# Substitutions in a minibinder against a bacterial DUF5348 domain-containing protein

Target sequence: MAEEKEILVWTYSGYKADERPLRFNLEGRDFAVMEIVDRWYGERHDYFKVVADDAETYLIKWDRVGDVWYGERKTRS

Starting minibinder: SEHIFRFAFSLLDYNDKDMVIPVILDSISAFRRAGLEKEVYELAENYKNMSSEELKNALIELREKFRAA

Folding the sequences together gives this model.
Amino acid sequence: MAEEKEILVWTYSGYKADERPLRFNLEGRDFAVMEIVDRWYGERHDYFKVVADDAETYLIKWDRVGDVWYGERKTRS
Amino acid sequence: SEHIFRFAFSLLDYNDKDMVIPVILDSISAFRRAGLEKEVYELAENYKNMSSEELKNALIELREKFRAA
């Protein structure tokens, strides 16, 4: 069952709302962002495809309207 | 813009149909302006019955219609 989860994200922008994720907590587990491999800005969300310190890829997104972050692990098939 | 499709196709590299459709929907105003709103909602309703190859082909068709508009 693949589904996105609400997550906690720590960003560089302690000063500005130009959000780049540095760390996130997904389902109680902490991850460091090692690389942002792609990003895309939708009408309501900012999307980030990242590689974390477990070498896995995650899609995380920021709902600019709700000011909430969501994330999920991308499983290769 | 073509950024929508580039990002959407990149998600199909993971065979994750459920992530592609939200990206397309998060661009609905662009598709509405192109006269393709109905095509987008129809895709959003039907994608779970499609293989990843079928979804890829539908996105290619959507992209060509978007370019032609």
């Amino acid at each position: 069952m693949a589904e996105e989860k609400e997550i906690l994200v720590w960003t560089y922008s302690g000063y500005k709302a130009d959000e780049r994720p540095l760390r996130f907590n997904l389902e109680g587990r902490d991850f460091a962002v090692m690389e942002i491999v792609d990003r895309w800005y939708g009408e309501r969300h900012d999307y980030f495809k990242v590689v974390a310190d477990d070498a896995e890829t995650y899609l995380i997104k920021w709902d600019r309207v709700g000011d909430v972050w969501y994330g999920e692990r991308k499983t290769r098939s | 813009s073509e950024h929508i499709f580039r990002f959407a196709f990149s998600l199909l590299d993971y065979n994750d149909k459920d992530m592609v459709i939200p990206v397309i929907l998060d661009s609905i105003s662009a598709f509405r302006r192109a006269g393709l709103e109905k095509e987008v909602y129809e895709l959003a309703e039907n994608y779970k019955n499609m293989s990843s190859e079928e979804l890829k082909n539908a996105l290619i068709e959507l992209r060509e219609k978007f370019r032609a508009a």

All structures and effects reported here were computed, not measured.

## Trial 1: D13E/P22E/I24L/E54D

With D13E/P22E/I24L/E54D, predicted affinity rose sharply, and this variant became the reference. In helix 1, D13 had made no lasting contact, whereas the longer E13 formed a salt bridge with target R76 and backbone hydrogen bonds with target S77. In helix 2, P22 had only grazed target Y47, whereas E22 paired with target K61, despite lying near the like-charged target E4. Positions 24 and 54 stayed off the interface. The new charge pairs plausibly contributed, although no substitution was tested alone.

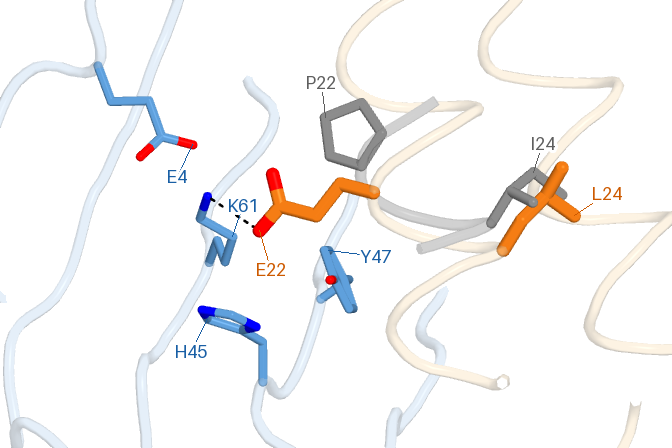
P22E and I24L with target E4, H45, Y47 and K61; old side chains are gray, new ones orange and target residues blue. Dashes in these pictures mark polar contacts in a single prediction; a bond that most other predictions lack is treated as absent in the text.

## Trial 2: R6M/D16H

R6M/D16H was predicted to be strongly deleterious, and the binder could no longer be placed reliably. In the reference, R6 in helix 1 formed a salt bridge with target D38, and D16 in the following loop formed one with target K74. Neither methionine nor a largely neutral histidine supplies the matching charge, which may explain the loss.

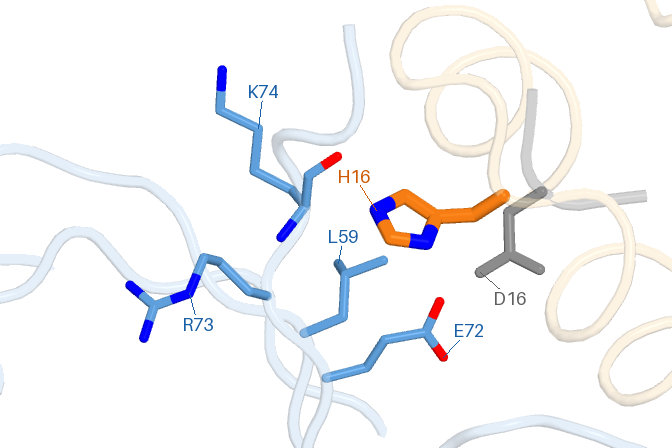
D16H with target L59, E72, R73 and K74.

## Trial 3: Y14H/E22P

The modelled interface deteriorated markedly with Y14H/E22P. Y14, in helix 1, had rested against target K49, K74, T75 and R76. The smaller H14 hydrogen-bonded to K49 and still met K74, but lost the rest. Restoring proline at position 22 removed the pairing with target K61, and the salt bridge from binder E13 to target R76 also disappeared.

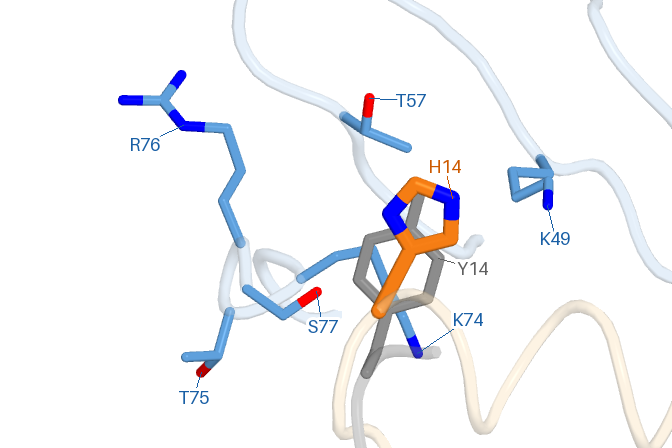
Y14H with target K49, T57, K74, T75, R76 and S77.

## Trial 4: E13Y/D26S

Predicted affinity fell steeply with E13Y/D26S. D26, in helix 2, had hydrogen-bonded to the backbone of target E43, R44 and H45 and to the side chains of H45 and Y47. S26 kept the backbone-to-backbone bond with E43 and gained a bond to target W40, but the remaining network was lost, probably because serine is too short and lacks a carboxylate. Y13 exchanged the salt bridge with target R76 for a hydrogen bond and packing.

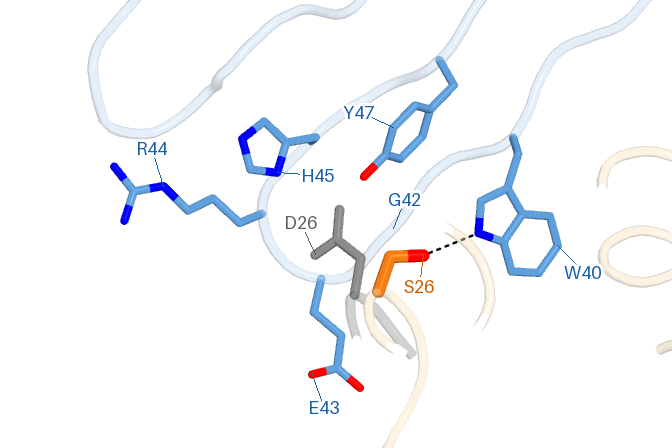
D26S with target W40, G42, E43, R44, H45 and Y47.

## Trial 5: F7R/S10E/Y14S/D26K

F7R/S10E/Y14S/D26K was expected to hurt severely and gave no dependable binding arrangement. F7, in helix 1, had lain against target D38, W40 and Y47, S10 had hydrogen-bonded to target K49, and Y14 had covered K49 and K74. Placing a charge on the aromatic patch and offering lysine to the hydrogen-bond donors around D26 were both plausible causes.

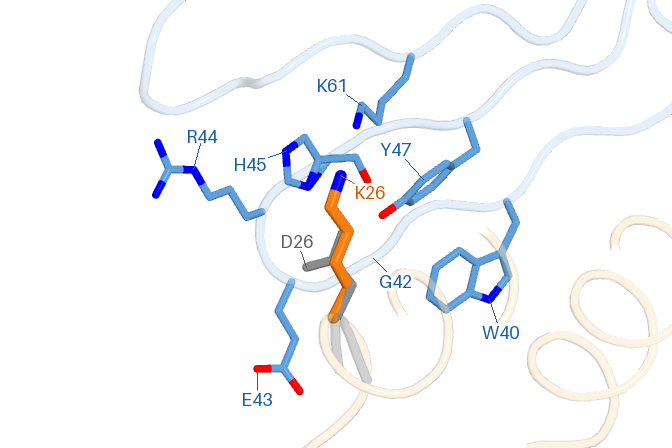
D26K, laid onto the pose of the reference, with target W40, G42, E43, R44, H45, Y47 and K61.

## Trial 6: F7H/S27H

For F7H/S27H, predicted affinity was far lower. H7 still met target W40 and Y47 but no longer D38. In helix 2, S27 had leaned on W40, whereas H27 bonded to the backbone of target Y41. Binder I4, V23 and D26 all lost their packing with W40, suggesting that the histidines loosened the fit around this tryptophan.

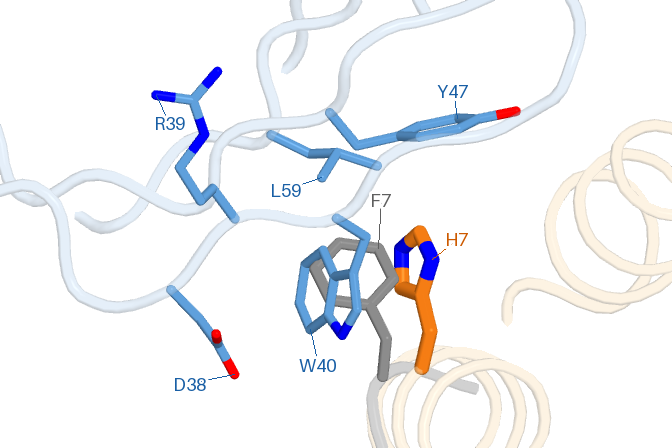
F7H with target D38, R39, W40, Y47 and L59.

## Trial 7: D16L/A30K

D16L/A30K was predicted to be deleterious. L16 stayed against target K74 but could not form the salt bridge, and relief from the nearby negative charge of target E72 apparently did not compensate. Binder E13 and Y14 also lost their hold on target R76. In helix 2, K30 only brushed target E43, as alanine had.

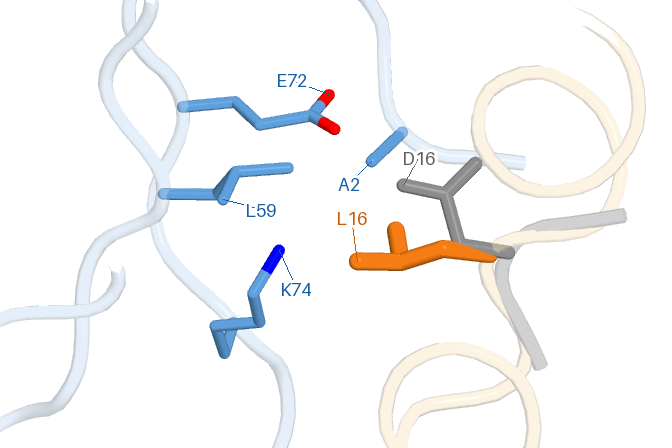
D16L with target A2, L59, E72 and K74.

## Trial 8: Y14F/S27G

The modelled interface was essentially unchanged by Y14F/S27G, and the reference was kept. F14 retained contact with target K74, T75 and R76, though not K49, while G27 gave up most of the contact with target W40. Neither the tyrosine hydroxyl nor the serine side chain appeared essential.

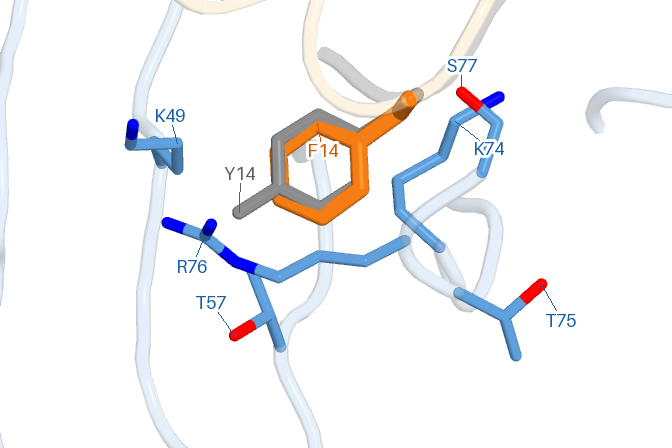
Y14F with target K49, T57, K74, T75, R76 and S77.

## Trial 9: Y14D/S27D

Y14D/S27D was predicted to be neutral and was not adopted. D14 replaced the ring's packing with a salt bridge to target K49, while D27 stayed against target W40, close to the like-charged target E43. Gains and losses may have cancelled. Binder E13 lost its salt bridge with target R76, so that pairing seemed dispensable here.

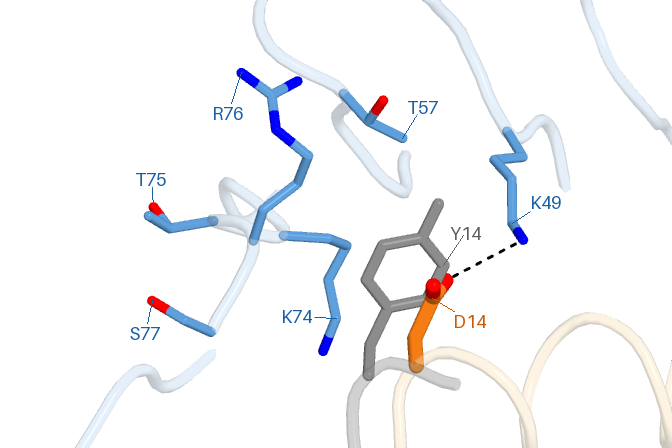
Y14D with target K49, T57, K74, T75, R76 and S77.

## Trial 10: Y14L/A30S

The modelled interface improved with Y14L/A30S, which became the reference. L14 kept contact with target K49 and K74 and reached L59 instead of T75 and R76. Leucine may have suited the nonpolar surface formed by L59 and the lysine stems. S30, like alanine, scarcely met target E43. Elsewhere, binder E22 and S27 gained hydrogen bonds to target Y47 and W40, respectively, while S10 lost its bond to target K49.

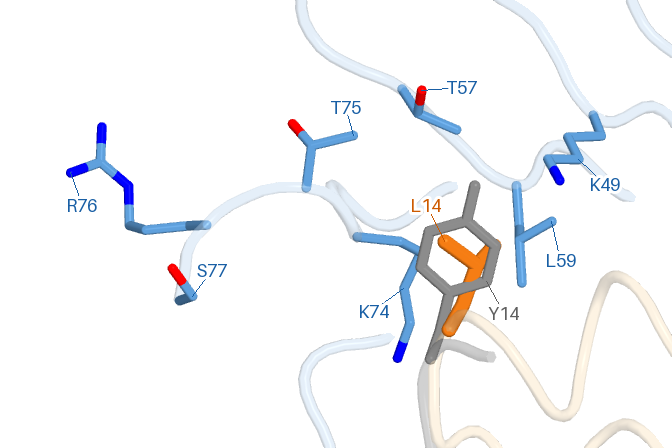
Y14L with target K49, T57, L59, K74, T75, R76 and S77.

## Trial 11: H3Y/S29E

Predicted affinity fell with H3Y/S29E. In the reference, H3 in helix 1 hydrogen-bonded to target D38 and the R39 backbone and lay against W40; the larger Y3 merely skimmed W40. In helix 2, E29 kept its backbone bond to target E43 but lost the side-chain bond made by serine. Both sites seemed to favor compact hydrogen-bonding groups.

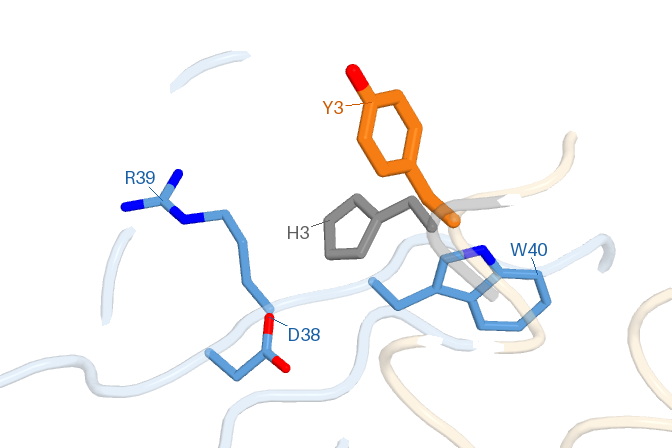
H3Y with target D38, R39 and W40.

## Trial 12: L11R/S29A

L11R/S29A was expected to hurt greatly, and no reliable complex was obtained. L11, in helix 1, had contacted target L59, so arginine would bring a positive charge to a nonpolar spot near target K74. Alanine also removed the hydroxyl through which S29 bonded to target E43. Either change could have been responsible.

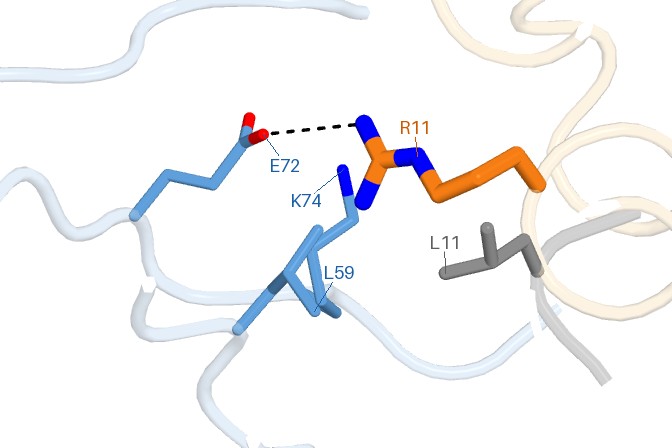
L11R with target L59, E72 and K74.

## Trial 13: R6Q/S10W/E22Q/D26E

With R6Q/S10W/E22Q/D26E, the modelled interface deteriorated. Q6 lost the salt bridge to target D38, and Q22 reduced the pairing with target K61 to a hydrogen bond. E26 preserved most of the aspartate's network, consistent with a role for the carboxylate. Whereas S10 had hardly reached target K49, W10 spread over K49, T57, L59 and K74, but binder L11 lost L59. The added packing apparently did not offset the losses.

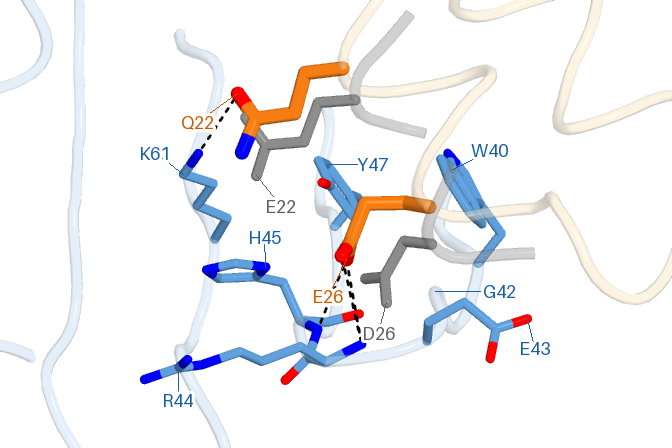
D26E and E22Q with target W40, G42, E43, R44, H45, Y47 and K61.

## Trial 14: H3F/S27V

Predicted affinity was much lower for H3F/S27V. Both new side chains lay against target W40, but F3 could not bond to target D38 or the R39 backbone, and V27 lost the serine's hydrogen bond to W40. Binder I28 also lost its backbone bond to target E43. Nonpolar contact seemed a poor replacement for the polar interactions at this edge.

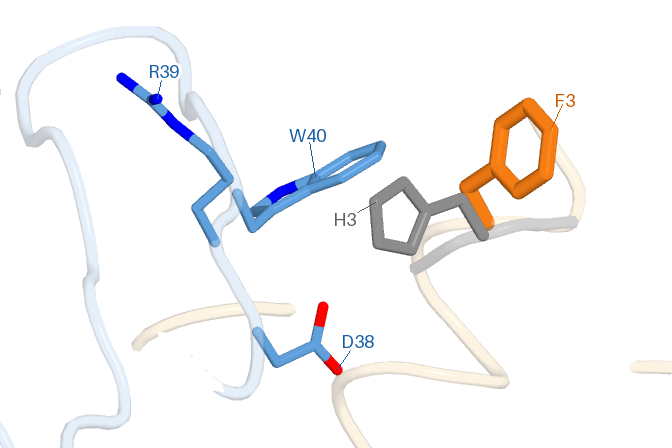
H3F with target D38, R39 and W40.

## Trial 15: L14I/E22Q

L14I/E22Q lowered predicted affinity. I14 kept only the contact with target K74, losing K49 and L59, perhaps because isoleucine branches closer to the backbone. Q22 remained against target Y47 but no longer bonded to it or paired with target K61. The distant binder H3 also lost its contacts, so the effect may not have been purely local.

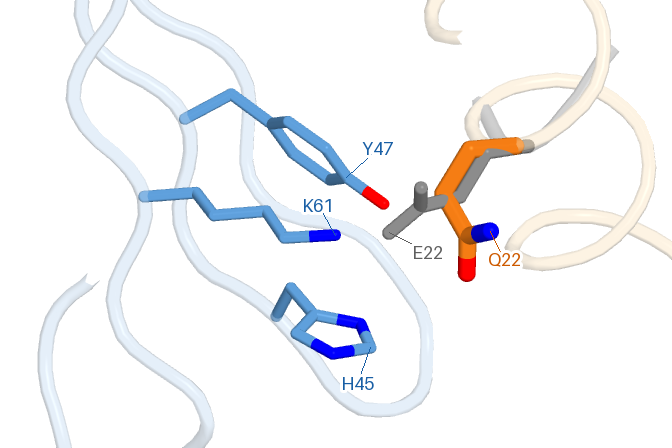
E22Q with target H45, Y47 and K61.

## Trial 16: H3L/L14M/E22Y/V23A

H3L/L14M/E22Y/V23A was predicted to be deleterious, and each substitution gave up an interaction. L3 lost the hydrogen bonds to target D38 and R39, M14 retained target K49 and K74 but not L59, and Y22 lost the salt bridge with target K61. In helix 2, V23 had spanned target W40 and Y47, whereas the shorter A23 reached only W40.

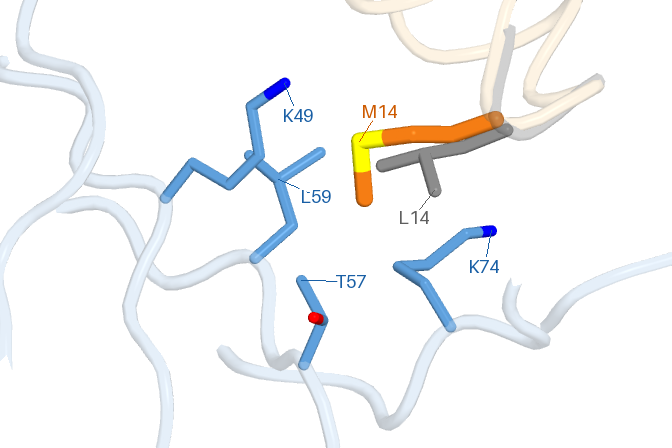
L14M with target K49, T57, L59 and K74.

## Trial 17: A8L/R63Q

Predicted affinity rose with A8L/R63Q, and the variant became the reference. Neither position 8 in helix 1 nor position 63 in helix 4 made persistent contact with the target before or after. The contacts therefore did not explain the gain, although an effect on the binder's own fold was possible.

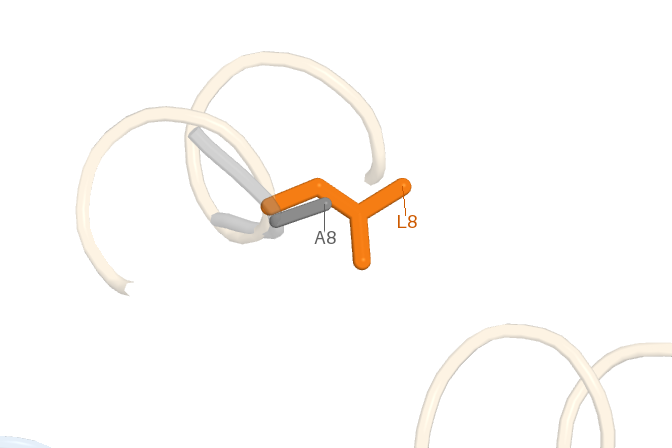
A8L, with no target residue near enough to be drawn.

## Trial 18: F7S/D26S

F7S/D26S was expected to hurt heavily, leaving the binder without a well-defined placement. F7 had covered target D38, R39, W40 and Y47, and D26 had held the target loop around E43 and R44. Serine offers neither a broad nonpolar face nor a carboxylate, so both anchors were probably weakened together.

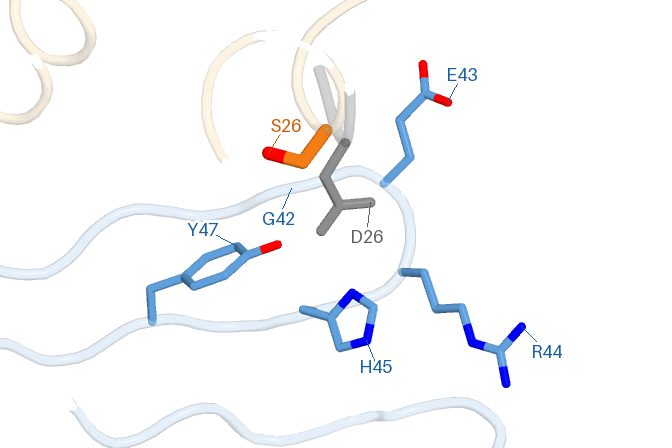
D26S with target G42, E43, R44, H45 and Y47.

## Trial 19: E22R/S29Y

For E22R/S29Y, predicted affinity was lower. R22 formed a salt bridge with target E4 but gave up the pairing with K61 and the packing with Y47. Y29 retained the backbone bond to target E43 and lay against it, without the serine's side-chain bond. Turning the repulsion from E4 into an attraction apparently did not cover these losses.

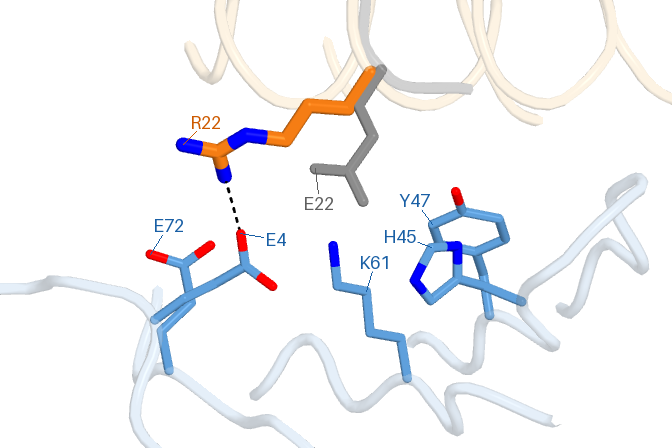
E22R with target E4, H45, Y47, K61 and E72.

## Final design

The best design was that of trial 17, carrying A8L/D13E/Y14L/P22E/I24L/A30S/E54D/R63Q. Its interface was modelled with confidence, and its predicted affinity was far higher than that of the starting minibinder.

Final sequence: SEHIFRFLFSLLELNDKDMVIEVLLDSISSFRRAGLEKEVYELAENYKNMSSEDLKNALIELQEKFRAA

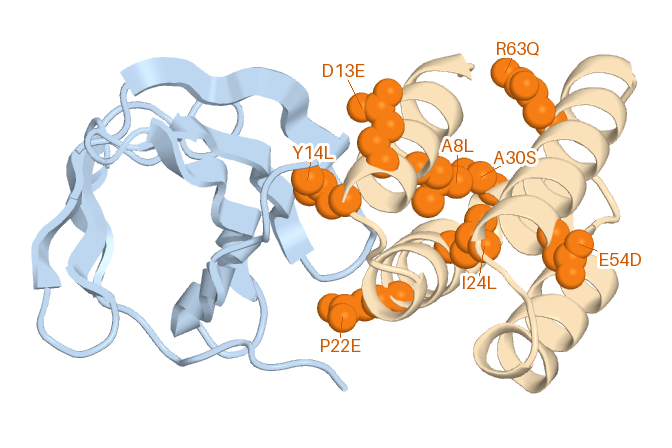
The final complex, with the target in pale blue, the binder in pale orange and side chains that differ from the start as orange spheres.

## What the predictions favored

Because substitutions were always combined, preferences at single positions remain inferences. The predictions favored nonpolar cover of target W40 and Y47 by binder F7 and V23, with I4 also on W40. They also favored a carboxylate at binder position 26, preferably aspartate, to accept hydrogen bonds from the target E43–H45 backbone and the H45 and Y47 side chains. Target L59 was covered by binder L11, L14 and M19. Position 14 tolerated aromatic and acidic residues, but the best designs carried leucine.

Around this core, the favored designs paired binder R6 with target D38, D16 with target K74, and E22 with target K61. They kept compact polar groups at the edges: binder H3 against target D38 and R39, S29 against target E43, and S27 against target W40, although glycine and aspartate were tolerated at position 27.

The predictions disfavored variants with polar or charged residues at binder positions 7 and 11, serine or lysine at 26, or replacements for histidine at 3 and serine at 29. Variants that removed the charge pairs at positions 6, 16 or 22 also fared worse, even when they gained packing or a different salt bridge.